# Editing a minibinder against a Mesorhizobium metal-sensing repressor

The target was a metal-sensing transcriptional repressor from an unclassified Mesorhizobium.

Target sequence: MELSNNHRPFAEKGLIADLHATALKISQMTSRCMAEGELSEDALCVVSKLGQRANYAIEAIREAHQRD

Starting binder: MDKREAPKTVIVAMQLKVREIKSFLEGNIEEAIALLEGSQDIIDLMASEDVTPEELIRALSKVISLGRRYARDPESRELIRRLEEVRRRLRR

In silico complex, binder last:
Amino acid sequence: MELSNNHRPFAEKGLIADLHATALKISQMTSRCMAEGELSEDALCVVSKLGQRANYAIEAIREAHQRD
Amino acid sequence: MDKREAPKTVIVAMQLKVREIKSFLEGNIEEAIALLEGSQDIIDLMASEDVTPEELIRALSKVISLGRRYARDPESRELIRRLEEVRRRLRR
């Protein structure tokens, strides 16, 4: 039986792809900070925005799944 | 802010953020949701020019409390322990 009722639209797949990319980018910035011992204010701002994007995507996916 | 503590605090907060995202993608939703705002608060405070030790200690205390209750992954638990060490050093 092939039901499309539980399949999510392309938008959710985009959010999941964003989460993977975000985790990778923050991880790369973390590795650089560890190697150099510093993180510029500009880089911190980028990390803050990446974190906010991840939080938004997680909450959006969670909200969609909690809806009846 | 102590120059030696700021990079360590930011590193741990960023590592925790990455762990939260990975936990969510792995289906460990409760752990990820519980830690989202706390790790973000620390990152945002560290990006701010106005952070005080008291503000950072409050943010750390929230994340530590939630981490003790909800973090189950060994990496997450180690990151929470490292935040406890940061808070201890900020207190006199």

All structures and binding outcomes here were computed, and none is an experimental measurement.

## Design 1: Glu37Gly

Honestly, the Glu37Gly mutant looked like an improvement in predicted binding, and it became the incumbent. Position 37, in the binder's second helix, made no steady contact with the target as either residue. Binder Pro7 picked up a contact with the target's own Gly37, but the contacts offered no direct explanation for the gain.

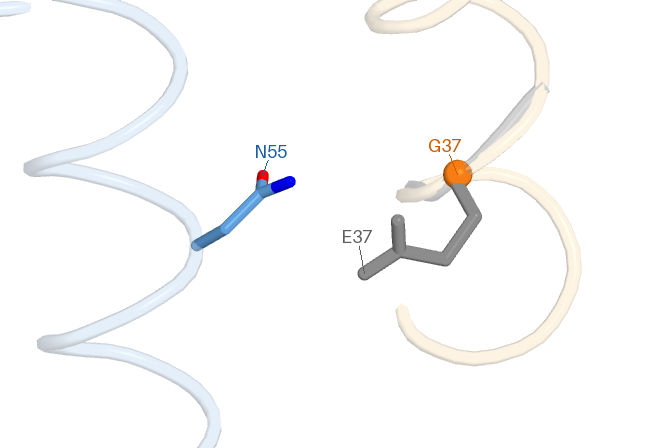
Glu37Gly near target Asn55, with the old side chain in gray, the new residue in orange and the target in blue. Throughout, dashed lines are the polar contacts of just the one model drawn; the description keeps to bonds found in a majority of the models.

## Design 2: Met14Trp

Met14Trp rendered the binder more potent in modelled binding and was carried forward alongside Gly37. In helix 1, methionine had rested against target Ile26, Met29, Thr30, Leu39 and Val47. Tryptophan gave up Ile26, kept the rest and added Ala43 and Leu44, while binder Pro7 lost its contact. The broad indole ring probably covered this largely hydrophobic patch more fully.

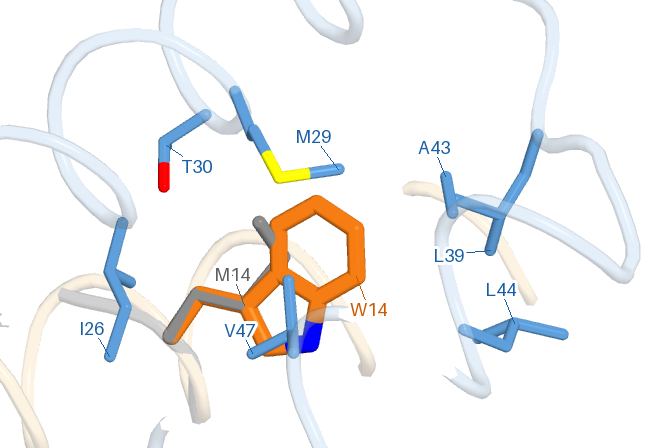
Met14Trp among target Ile26, Met29, Thr30, Leu39, Ala43, Leu44 and Val47.

## Design 3: Leu36Ala

The affinity prediction for Leu36Ala was a steep decline from the incumbent. Leu36, in binder helix 2, had leaned on target Ile58, and the alanine variant could not be placed reliably on the target. A methyl group was presumably too short to maintain that hydrophobic contact.

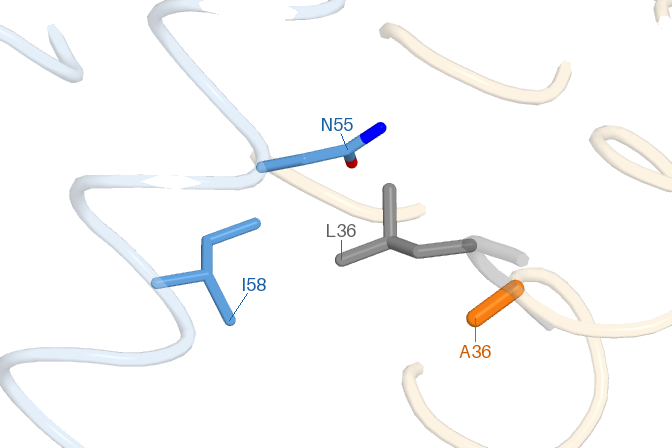
Leu36Ala beside target Asn55 and Ile58.

## Design 4: Val86Ile

With Val86Ile in place, predicted binding was about the same as for the incumbent, so the edit was not kept. Neither side chain engaged the target steadily from this site in helix 4, which likely explains why an extra carbon mattered so little.

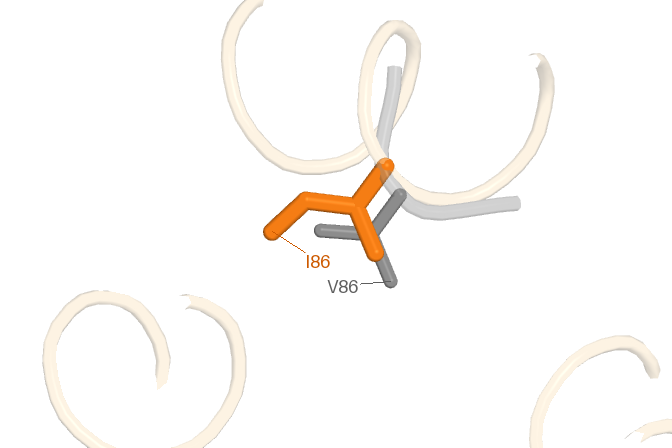
Val86Ile, with no target residue near enough to draw.

## Design 5: Ile11Arg

Compared with the incumbent, the binder carrying Ile11Arg showed a large loss of computed affinity. Ile11 in helix 1 had nestled against target Cys33 and Met34, and with arginine no dependable binding arrangement emerged. Those sulfur-containing, mostly nonpolar neighbors probably offered little compensation for stripping water from a charged group.

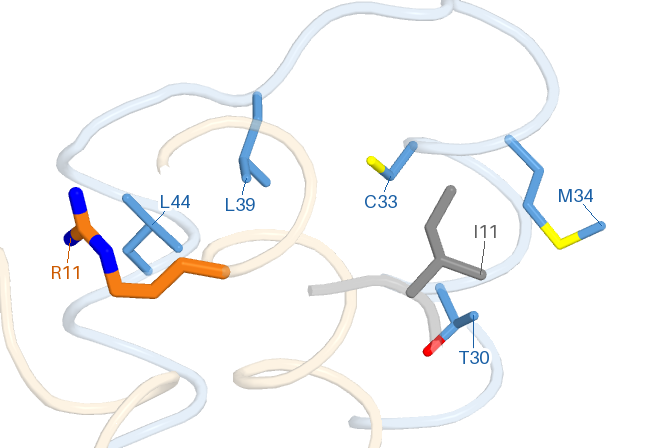
Ile11Arg laid onto the incumbent's pose, near target Thr30, Cys33 and Met34.

## Design 6: Trp14His

As a variant of the incumbent, Trp14His was predicted to be a far weaker binder. Tryptophan had stretched from target Met29 and Thr30 across to Leu44 and Val47, whereas histidine left the complex uncertain. Its smaller, more polar ring seemed a poor substitute on this greasy surface.

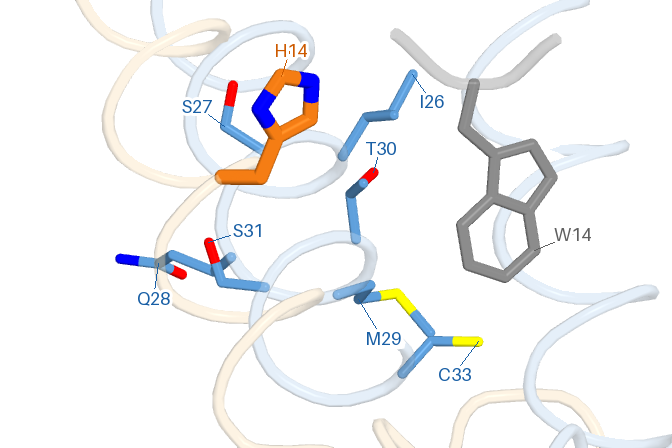
Trp14His superimposed on the incumbent's pose, near target Ile26, Met29, Thr30 and Cys33.

## Design 7: Leu25His

The Leu25His mutant honestly looked like a big step backward in the predictions. Leu25 in binder helix 1 had touched target Leu19 and His20, and the variant had no trustworthy placement. Putting a polar ring against Leu19 may have spoiled a useful hydrophobic pairing.

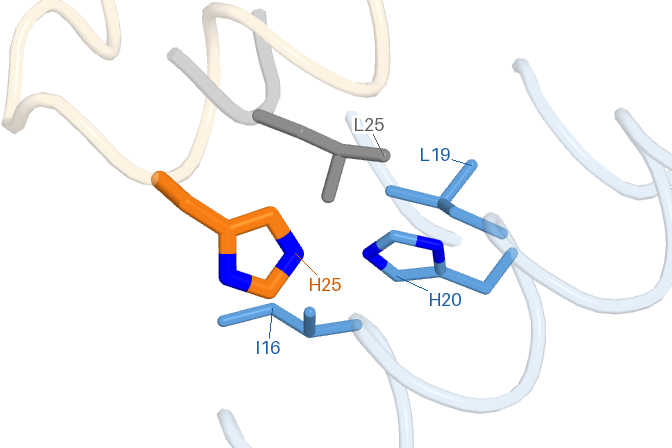
Leu25His with target Ile16, Leu19 and His20.

## Design 8: Trp14Leu

Trp14Leu made the binder much less potent in computed binding than the incumbent. Leucine retained target Thr30 and Val47 and recovered Ile26, but lost Met29, Leu39, Ala43 and Leu44. Hydrophobicity alone was apparently insufficient here without the reach to span the patch.

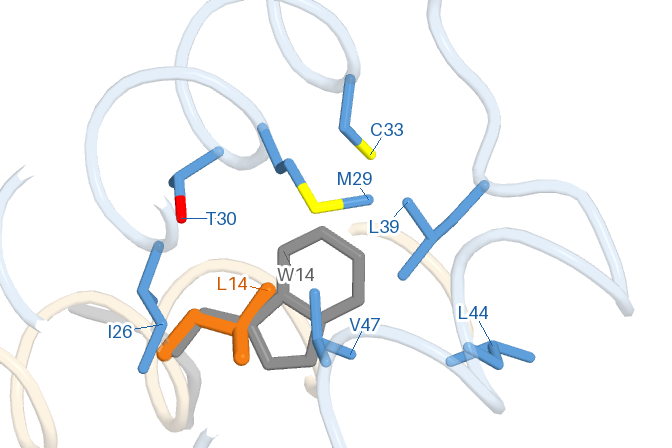
Trp14Leu amid target Ile26, Met29, Thr30, Leu39, Leu44 and Val47.

## Design 9: Gln40Leu

For Gln40Leu, expected affinity fell far below the incumbent's. Gln40 in helix 2 had hydrogen-bonded to the backbone of target Ser48 while lying against Gly51 and Gln52. Leucine kept the packing but could not form the bond, suggesting that the amide was what made glutamine valuable.

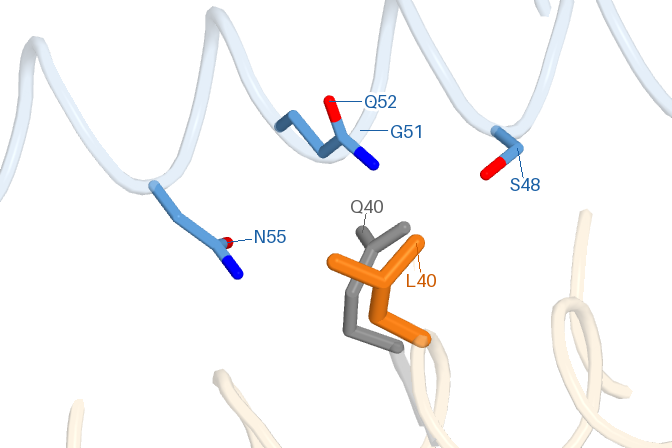
Gln40Leu facing target Ser48, Gly51, Gln52 and Asn55.

## Design 10: Ile43Phe

With Ile43Phe in place, modelled binding was much weaker than for the incumbent. Isoleucine in helix 2 had met target Val47 and Ser48, but phenylalanine held only Val47. The binder also shifted, separating its Leu36 from target Ile58, its Gln40 from target Gly51 and its Ala47 from target Leu44. The ring was probably too bulky to let the helix sit as before.

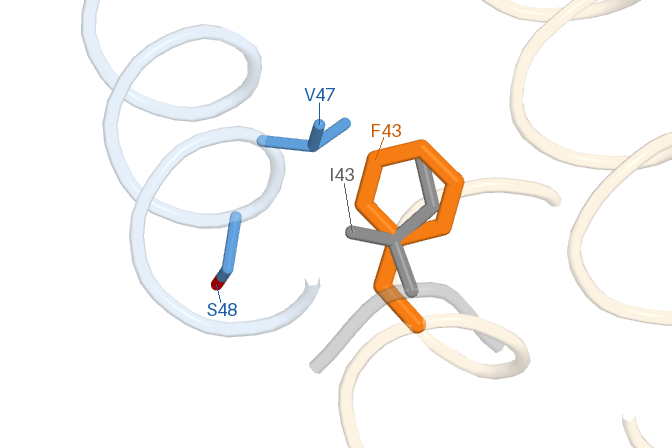
Ile43Phe next to target Val47 and Ser48.

## Design 11: Lys17Val

Relative to the incumbent, the binder carrying Lys17Val showed a major loss of predicted affinity. Lys17 in helix 1 had lain over target Gly51 and hydrogen-bonded to Asn55. Valine, which yielded no convincing bound structure, has neither the length nor the polar tip, and either shortfall could have contributed.

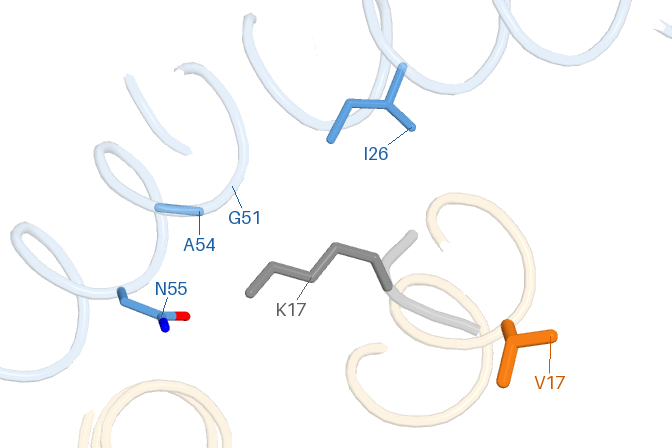
Lys17Val overlaid on the incumbent's pose, with target Ile26, Gly51, Ala54 and Asn55.

## Design 12: Trp14Tyr

The Trp14Tyr variant of the incumbent was computed to be a much weaker binder. Its position on the target was unresolved, so no new contacts could be trusted. Tyrosine is aromatic too, but its smaller ring and polar hydroxyl may have suited target Leu39, Leu44 and Val47 less well than the indole had.

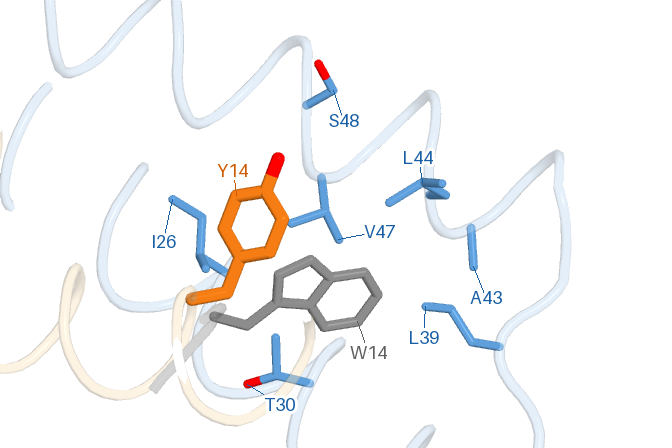
Trp14Tyr near target Thr30, Leu39, Ala43, Leu44 and Val47.

## Design 13: Lys17Gln

Frankly, the Lys17Gln mutant looked like a long step backward for predicted binding. Glutamine touched target Ile26 instead of Gly51 and Asn55, and binder Gln40 lost contact with target Gln52. Taken with the valine result, this suggested that a polar group needed lysine's reach, and perhaps its charge, to engage Asn55.

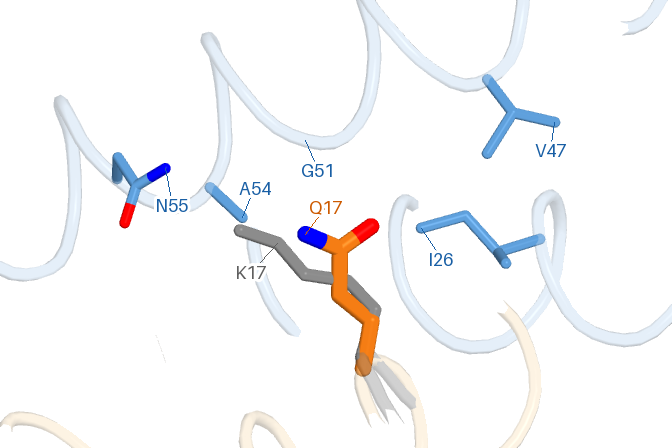
Lys17Gln alongside target Ile26, Gly51 and Asn55.

## Design 14: Leu25Phe

Leu25Phe left the binder far less potent than the incumbent in modelled binding. Phenylalanine kept target Leu19 and His20 and added Ile16, and binder Trp14 gained target Cys33, but the binder moved on the target. Extra contacts did not mean a better fit. Since histidine also fared badly, the site may prefer leucine's branched shape to a flat ring.

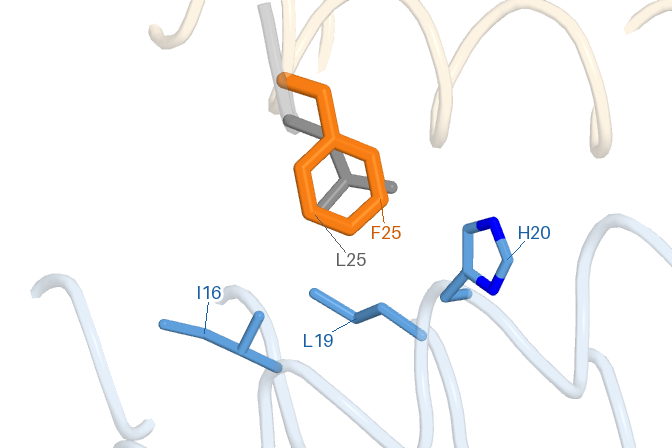
Leu25Phe beside target Ile16, Leu19 and His20.

## Design 15: Phe24Tyr

The affinity forecast for Phe24Tyr was a sharp drop from the incumbent. Phe24 in helix 1 had sat among target Leu19, Ile58 and Ile61, and adding a hydroxyl left no well-defined complex. Burying that group among side chains unable to hydrogen-bond was a plausible cost.

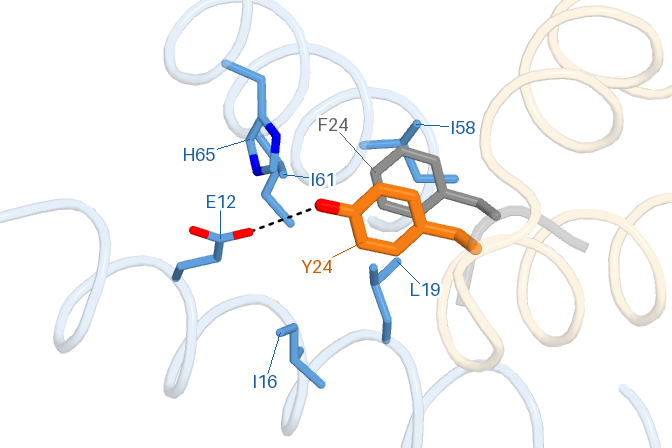
Phe24Tyr with target Leu19, Ile58, Ile61 and His65.

## Design 16: Phe24Ile

With Phe24Ile in place, binding was predicted to be far weaker than for the incumbent. Isoleucine still reached target Ile58 but lost Leu19 and Ile61. Together with tyrosine, it pointed to a site needing both the span of a ring and a fully nonpolar edge.

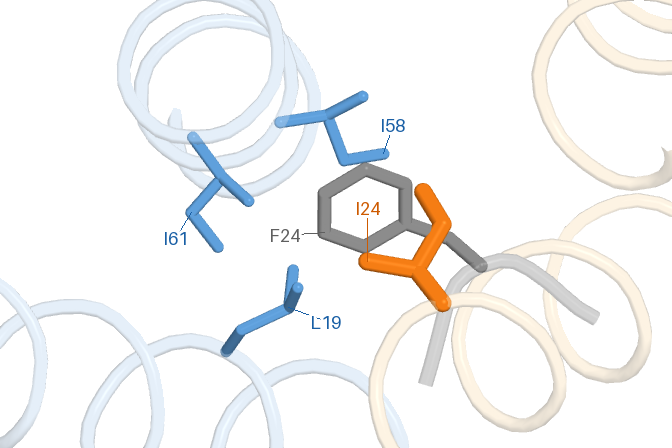
Phe24Ile near target Leu19, Ile58 and Ile61.

## The best design and what this target wants

The best design was Design 2, carrying Glu37Gly and Met14Trp. Its interface was modelled with confidence, and its predicted binding was far better than the starting binder's.

Final sequence: MDKREAPKTVIVAWQLKVREIKSFLEGNIEEAIALLGGSQDIIDLMASEDVTPEELIRALSKVISLGRRYARDPESRELIRRLEEVRRRLRR

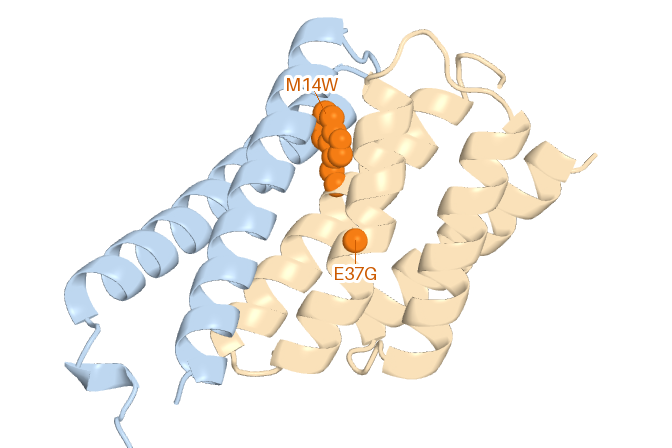
The final complex, with the target in pale blue, the binder in pale orange and the Glu37Gly and Met14Trp edits as orange spheres.

The predictions favored closely fitted hydrophobic side chains on the binder's first two helices. In helix 1, that meant large Trp14 across the target patch around Leu39 and Val47, nonpolar Phe24 among target Leu19, Ile58 and Ile61, and aliphatic Ile11 and Leu25. In helix 2, it meant Leu36 against target Ile58 and compact Ile43 against target Val47.

They also favored keeping binder Lys17 within hydrogen-bonding reach of target Asn55, and binder Gln40 bonded to the backbone of target Ser48. Glycine at binder position 37 helped for unclear reasons.

On the binder, the predictions argued against charge at 11, smaller side chains than these at 14, 17, 24 or 36, a hydroxyl at 24, rings at 25 or 43, and a nonpolar replacement at 40.